Nanobody variants against a Streptomyces BON domain-containing protein

Target, a BON domain-containing protein from Streptomyces: MPAPNSAPRIVSRADLLKVFLRTDEELATEIRRTVVERLFPLSHEAVKVTVTEGIATLTGQVRDSHLLGMAERLTHSVEGIVQVHCQLETPTSP

Starting nanobody, numbered sequentially along the chain: EVQLVESGGGLVQAGGSLRLSCVASGIIDDGRLMAWYRQPPGNERDWVATIDRSTADYADSVKGRFTVSRDNAKNTLYLQMNSLEPEDTATYYCWDFLDKIWGQGTLVTVSS

This is the structural model for those sequences.
């Protein structure tokens, strides 16, 4: 396969905005990969991430709550996220 | 690729001390978030301690007994374990949050 072109052309303001704007699902996927999987290596499968118009919501249970503040801060640092609702909980042992 | 190798485990009597090491093949500096986890025999892996720069946080079960530190010149993360109890028996793993990498583990057995 030929090598990809290293310099894409952007010809309009609308094209530039499309390059800057990632879909809600793309943002959610980045949060899962770069925040959730990094901070909660034992619990990441139990965490649900949703993004709606730059508002990220993290729900579910993690066995390890000491990084909840870090998760909120790192999620906020994802380009395109404007607000974070961190609603992660620790499981209540039966 | 970056690799982590834990060492320092062994058999120790209750009340004793051990110092675990986790050597990284790449640079680990003060800006890198690292942690220790442990897996008791027959149980799931659990969090032990995390270090961010020079600030550390600990699971309640090990507070006051365990100290995490790092030596950036040696690319090494340490876990000093004092006042060991039989409940501390586990395979201990280090975790690199940035690269999402586990080490192979080092076994600590605490006899009563």
């Amino acid at each position: 396969m030929p090598a990809p072109n290293s310099a894409p052309r952007i010809v309009s303001r609308a094209d530039l905005l499309k390059v800057f704007l990632r879909t809600d699902e793309e943002l959610a996927t980045e949060i899962r990969r770069t925040v959730v999987e990094r901070l909660f290596p034992l619990s990441h499968e139990a965490v649900k991430v949703t993004v709606t118009e730059g508002i990220a919501t993290l729900t579910g249970q993690v066995r390890d709550s000491h990084l909840l503040g870090m998760a909120e801060r790192l999620t906020h640092s994802v380009e395109g996220i404007v607000q974070v609702h961190c609603q992660l909980e620790t499981p209540t042992s039966p | 690729e970056v690799q982590l190798v834990e060492s320092g485990g062994g058999l120790v009597q209750a009340g004793g001390s051990l110092r675990l090491s986790c050597v990284a093949s790449g640079i680990i500096d003060d800006g890198r978030l690292m942690a220790w986890y442990r897996q008791p025999p027959g149980n799931e892996r659990d969090w032990v301690a995390t270090i961010d720069r020079s600030t550390a946080d600990y699971a309640d079960s090990v507070k006051g007994r365990f100290t995490v530190s790092r030596d950036n010149a040696k690319n090494t993360l340490y876990l000093q374990m004092n006042s060991l109890e039989p409940e501390d028996t586990a395979t201990y793993y280090c975790w690199d949050f940035l690269d999402k990498i586990w080490g192979q583990g080092t076994l600590v057995t605490v006899s009563s």

All structures and effects described here came from computational prediction, not measurement, and real binding may differ.

The first variant carried D57->N in the binder's CDR2, where the aspartate had only grazed target H66. Affinity was expected to stay about the same, so the starting design remained the parent sequence. N57 rested against H66, but binder W47 lost its hydrogen bond to that histidine, and the two effects may have cancelled.

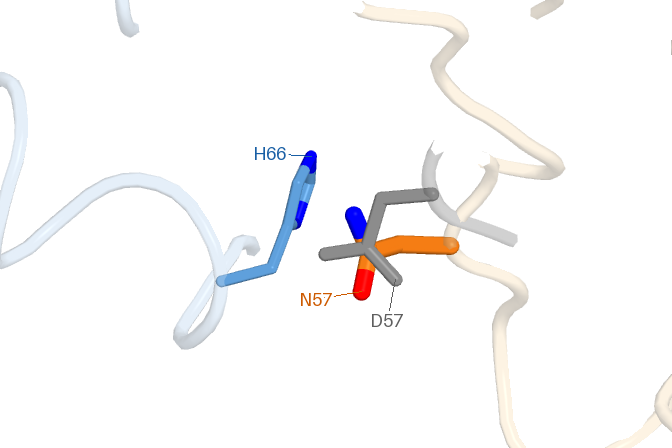
D57->N beside target H66, with the old side chain in gray, the new one in orange and the target in blue. In every panel, a dashed line is a polar contact in that particular model; the description keeps to bonds found in a majority of the models.

Variant 2 combined T50->Q in CDR2 with F97->A in CDR3. T50 had hydrogen-bonded to target H66, and F97 had lain against target R38, L39 and L67. The pair left predicted affinity essentially unchanged and was not kept. Q50 only brushed L67 and M70 of the target, A97 retained just R38, and the hydrogen bonds to H66 from binder positions 47 and 50 disappeared. The contacts did not explain why these losses cost so little.

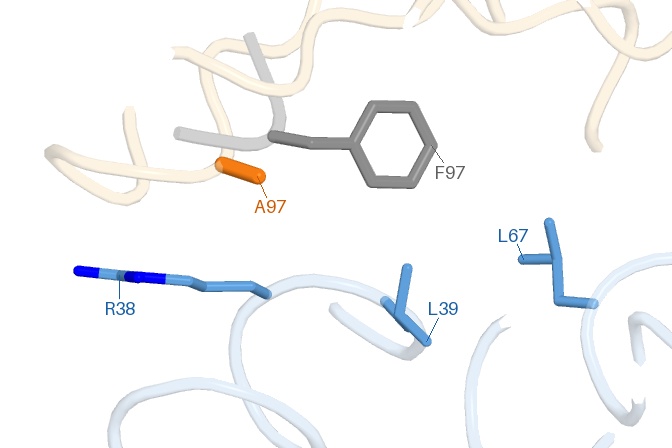
F97->A with target R38, L39 and L67.

Variant 3 made the single replacement F97->I, again removing the ring that met target R38, L39 and L67. No appreciable change in affinity was expected, and the parent sequence stood. Isoleucine reached only R38, suggesting that the ring's other contacts brought little net benefit.

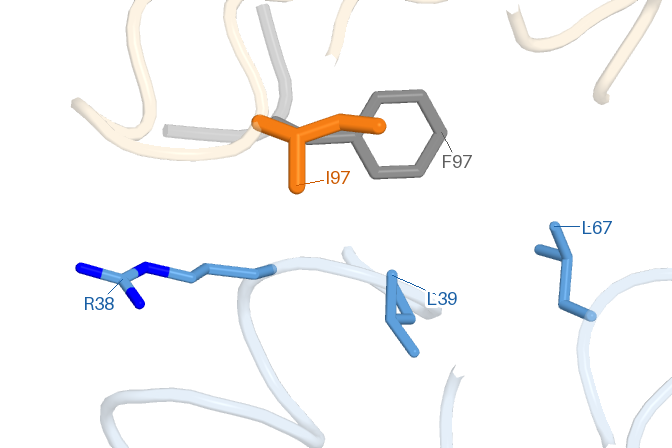
F97->I with target R38, L39 and L67.

Variant 4 introduced D52->N and Y58->F in CDR2. D52 had made glancing contact with target M70, while Y58 had no lasting contact with the target. This combination was expected to enhance affinity and became the parent sequence. Contacts at both positions stayed as they were and offered no explanation. Removing a charge beside a methionine might have helped, but neither replacement was tried alone.

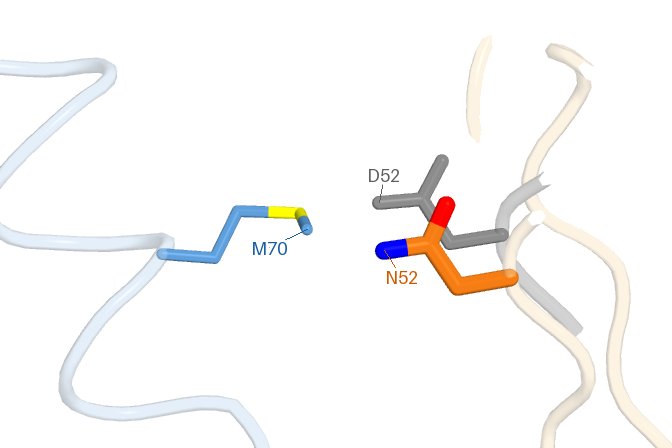
D52->N beside target M70.

In variant 5, N52->S altered the residue at the edge of target M70, and F97->L the ring against target R38, L39 and L67. Together they were expected to reduce affinity and were dropped. S52 had no persistent contact, L97 kept R38 and L39 but missed L67, and binder W95 no longer leaned on R38. Thinner packing was a plausible cause, though it could not be assigned to either replacement.

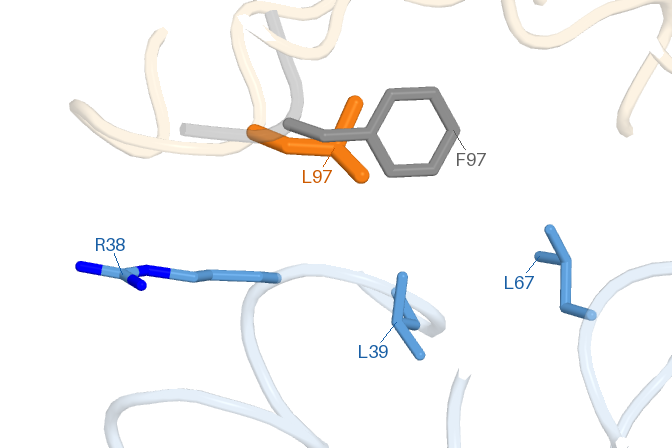
F97->L with target R38, L39 and L67.

Variant 6, F97->G, removed entirely the side chain that had met target R38, L39 and L67. The replacement was expected to enhance affinity and was carried forward. G97 scarcely reached R38, but binder W47 and T50 now met L67, and T50 also met target M70. Both gave up their hydrogen bonds to target H66, and binder L98 lost its backbone hydrogen bond to R38. Glycine may have let the binder settle closer to the hydrophobic face of the target helix, outweighing those losses.

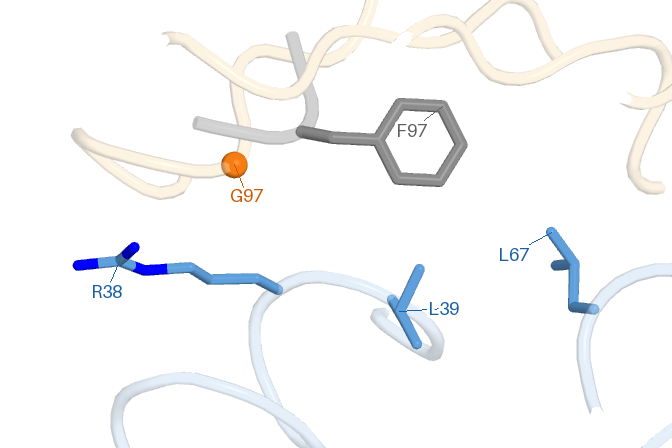
F97->G with target R38, L39 and L67.

Variant 7 paired N52->H with W95->R in CDR3. N52 had by now rested against target M70, while W95 had contacted target P41 and hydrogen-bonded to the backbone of target R38. The pair was expected to reduce affinity sharply and was discarded. No reliable binding arrangement emerged, so new contacts could not be read. An arginine near R38 might have been repelled, although H52 could also have contributed.

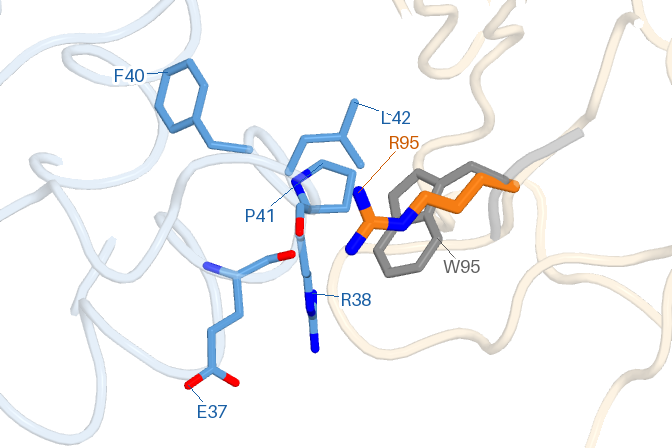
W95->R laid onto the earlier design's pose, with target E37, R38, F40, P41 and L42.

Variant 8 brought L33->I in CDR1 together with D57->Q. L33 had contacted target L39, and D57 had skimmed target H66, L67 and M70. Expected to enhance affinity, this variant became the parent sequence. I33 reached target R38 as well as L39, and Q57 settled against L67. A differently branched side chain and a longer, neutral one may each have fitted the helices more closely, but their shares were not separated.

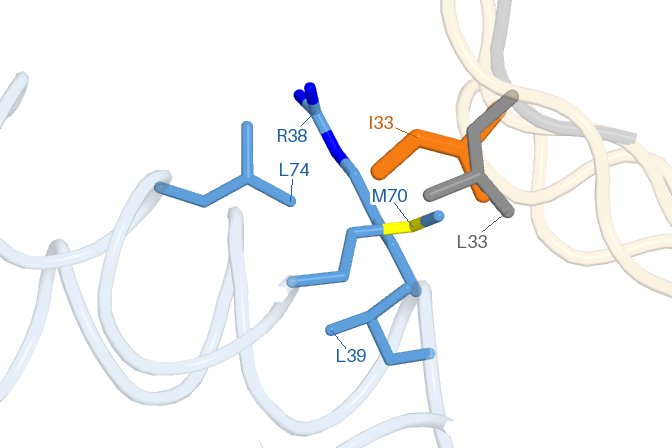
L33->I with target R38, L39, M70 and L74.

Variant 9 carried T50->K and, in CDR3, L98->Q. T50 had sat against target L67 and M70, whereas L98 had lightly touched target R38. A large reduction in affinity was expected, and neither replacement was kept. The binder could not be placed with confidence. A long, charged lysine probably suited the hydrophobic patch poorly, though an effect of Q98 could not be excluded.

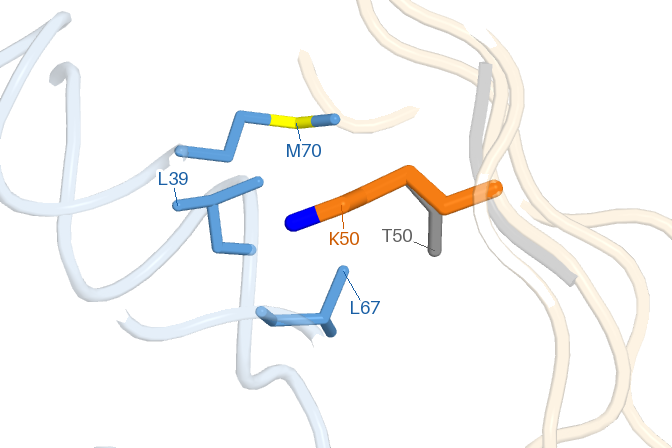
T50->K laid onto the earlier design's pose, with target L39, L67 and M70.

Variant 10 made the replacement G97->D, where glycine had just reached target R38. It was expected to reduce affinity greatly, so glycine stayed. D97 lay against R38 and formed a salt bridge with it, but binder I33 lost R38 and binder Q57 lost target L67. The new charge pair apparently did not repay the disturbed packing or the cost of stripping water from a carboxylate.

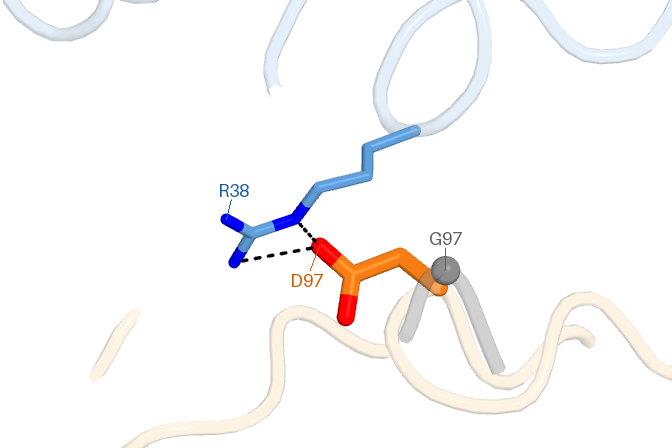
G97->D beside target R38.

In variant 11, T50->V exchanged a hydroxyl for a methyl group on the residue touching target L67 and M70. This was expected to reduce affinity and was set aside. Valine kept both contacts, while binder Q57 lost L67. Since the two side chains are similar in shape, the hydroxyl may have helped organize the neighboring residues.

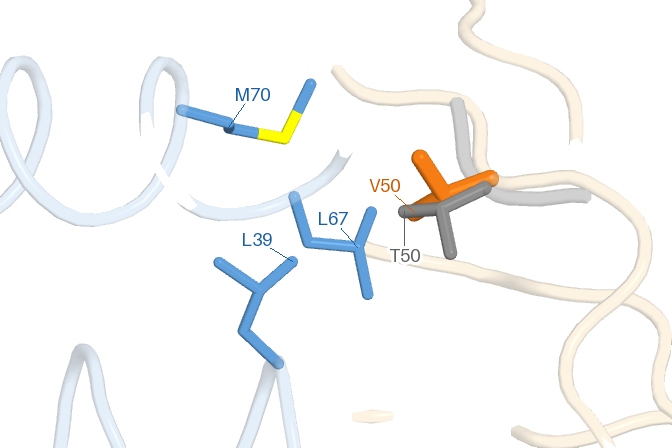
T50->V with target L39, L67 and M70.

Variant 12, N52->W, enlarged a residue that had rested on target M70. Expected affinity hardly moved, and N52 was retained. The tryptophan spread across target M70, R73 and L74, and binder I33 also gained L74. The contacts gave no clear reason why this wider coverage brought no benefit.

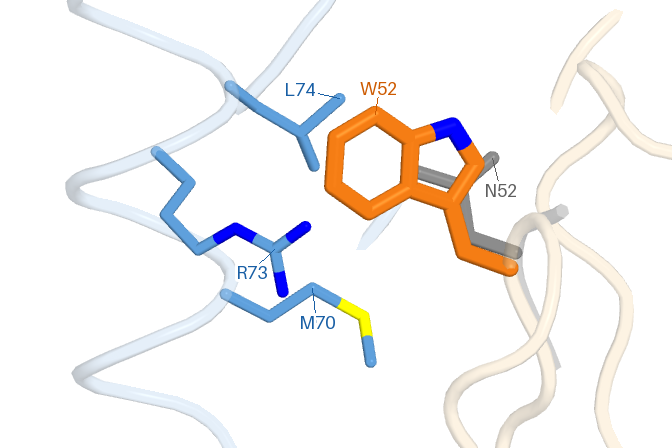
N52->W with target M70, R73 and L74.

Variant 13 combined the reversion I33->L with T55->E in CDR2. I33 had contacted target R38 and L39, and T55 had grazed target M70 and R73. The variant was expected to leave affinity about level and was not adopted. L33 kept only L39, while E55 met M70 and formed a salt bridge with R73. A loss at one position may have offset a gain at the other, or both may have mattered little.

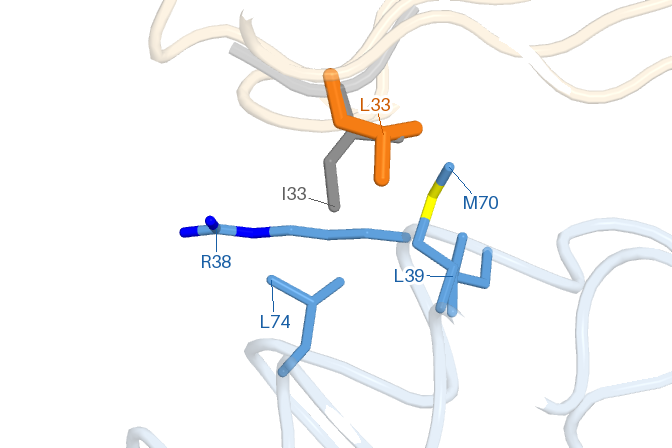
I33->L with target R38, L39, M70 and L74.

Variant 14 carried W95->F and G97->A. W95 had held the backbone of target R38 and lain against target P41, while G97 had brushed R38. These replacements were expected to reduce affinity substantially and were dropped. The binder shifted on the target, leaving F95 against target M70, A97 without a stable contact and binder I33 parted from R38. Phenylalanine lacks the indole NH that donates the hydrogen bond, which could explain the shift, although the added methyl at 97 might have shared the blame.

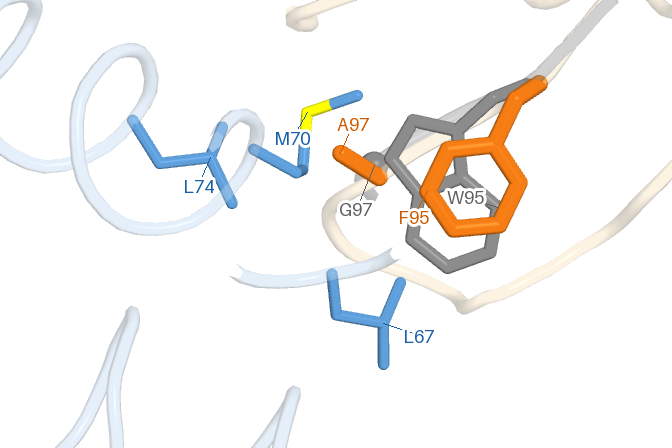
W95->F and G97->A, with the old binder laid onto the new pose beside target L67, M70 and L74.

Variant 15 joined N52->Y, at the contact with target M70, to G97->D, at the fringe of target R38. Predicted affinity fell steeply, and the parent sequence was retained. Y52 kept M70 and D97 again formed a salt bridge with R38, but binder K100 no longer lay against target E37. Because G97->D alone had caused a large decline, it was the likelier cause.

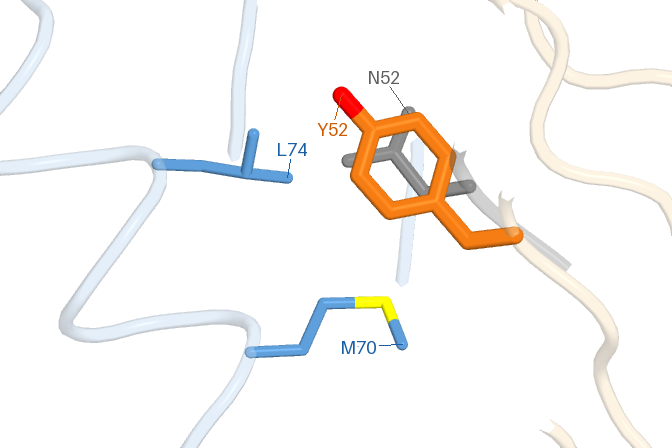
N52->Y with target M70 and L74.

Variant 16 made only W95->L, replacing the ring that touched target P41 and hydrogen-bonded to the backbone of target R38. It was expected to reduce affinity severely and was rejected. No dependable complex was predicted. Here the loss belonged to position 95 alone, suggesting that the broad indole ring, its hydrogen bond or both anchored the binder.

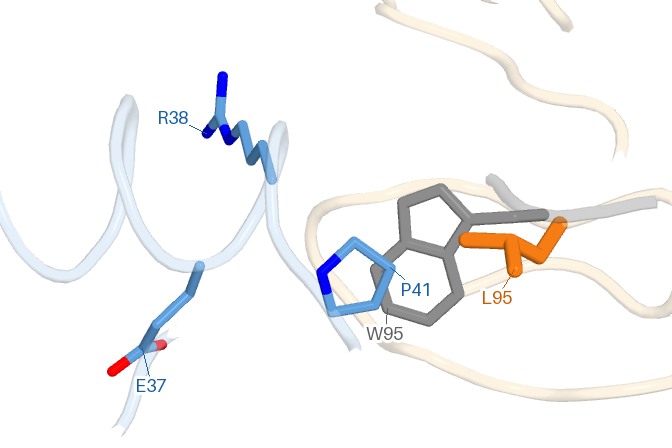
W95->L laid onto the earlier design's pose, with target E37, R38 and P41.

Variant 17 combined Q57->Y with G97->W. Q57 had rested on target L67, and G97 had been in faint contact with target R38. The pair was expected to reduce affinity by a wide margin and was not kept. Y57 covered target H66, L67 and M70, W97 met target R38 and L74, and binder K100 gained R38. However, binder I33, T50 and K100 lost their packing against target R38, M70 and E37, respectively. One or both bulky rings may have wedged the existing contacts apart.

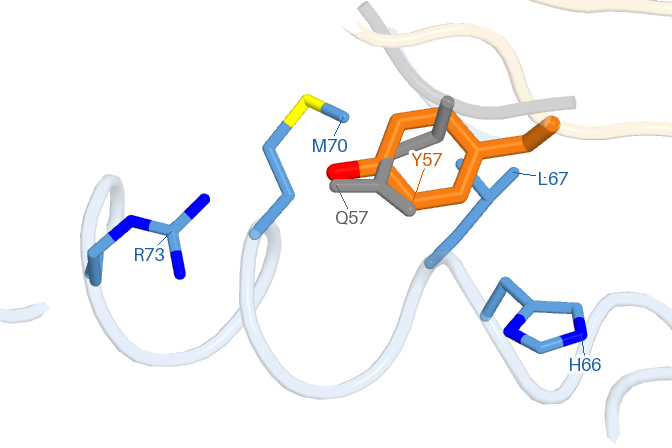
Q57->Y with target H66, L67, M70 and R73.

The best design overall was variant 8, whose accumulated replacements L33->I, D52->N, D57->Q, Y58->F and F97->G were expected to enhance affinity greatly over the start. Its interface was predicted with confidence.

Final sequence: EVQLVESGGGLVQAGGSLRLSCVASGIIDDGRIMAWYRQPPGNERDWVATINRSTAQFADSVKGRFTVSRDNAKNTLYLQMNSLEPEDTATYYCWDGLDKIWGQGTLVTVSS

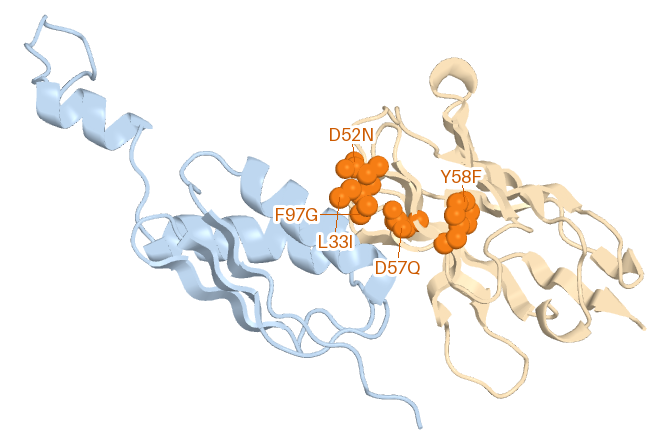
The whole final complex, with the target in pale blue, the binder in pale orange and side chains that differ from the start as orange spheres.

The predictions favored a binder that met this target with its framework as well as its loops. In the final model, binder Y37 and W102 contacted target loop residues P41 and L42, and binder R45 touched L42 and made a backbone hydrogen bond to target R63. Binder E44 and D46 formed salt bridges with R63, and binder W47 lay across target D64, H66 and L67. Binder D60 hydrogen-bonded to H66, while binder K100 engaged target E37 and the backbone of R33. None of these binder positions was varied, so their aromatic and charged side chains were supported by the modelled contacts alone.

Among the varied positions, the predictions most clearly favored tryptophan at 95 against target P41 and the R38 backbone, glycine at 97 beside R38, and threonine at 50 against target L67 and M70. Neutral amides at 52 and 57, isoleucine at 33 and phenylalanine at 58 belonged to favorable pairs without earning individual credit, and position 52 also tolerated tryptophan. The predictions argued against replacing W95 and against aspartate at 97 or valine at 50. Lysine at 50 and tryptophan at 97 looked unfavorable too, though only in paired replacements. Extra contacts and salt bridges did not by themselves raise predicted affinity, especially when the existing packing was lost in exchange.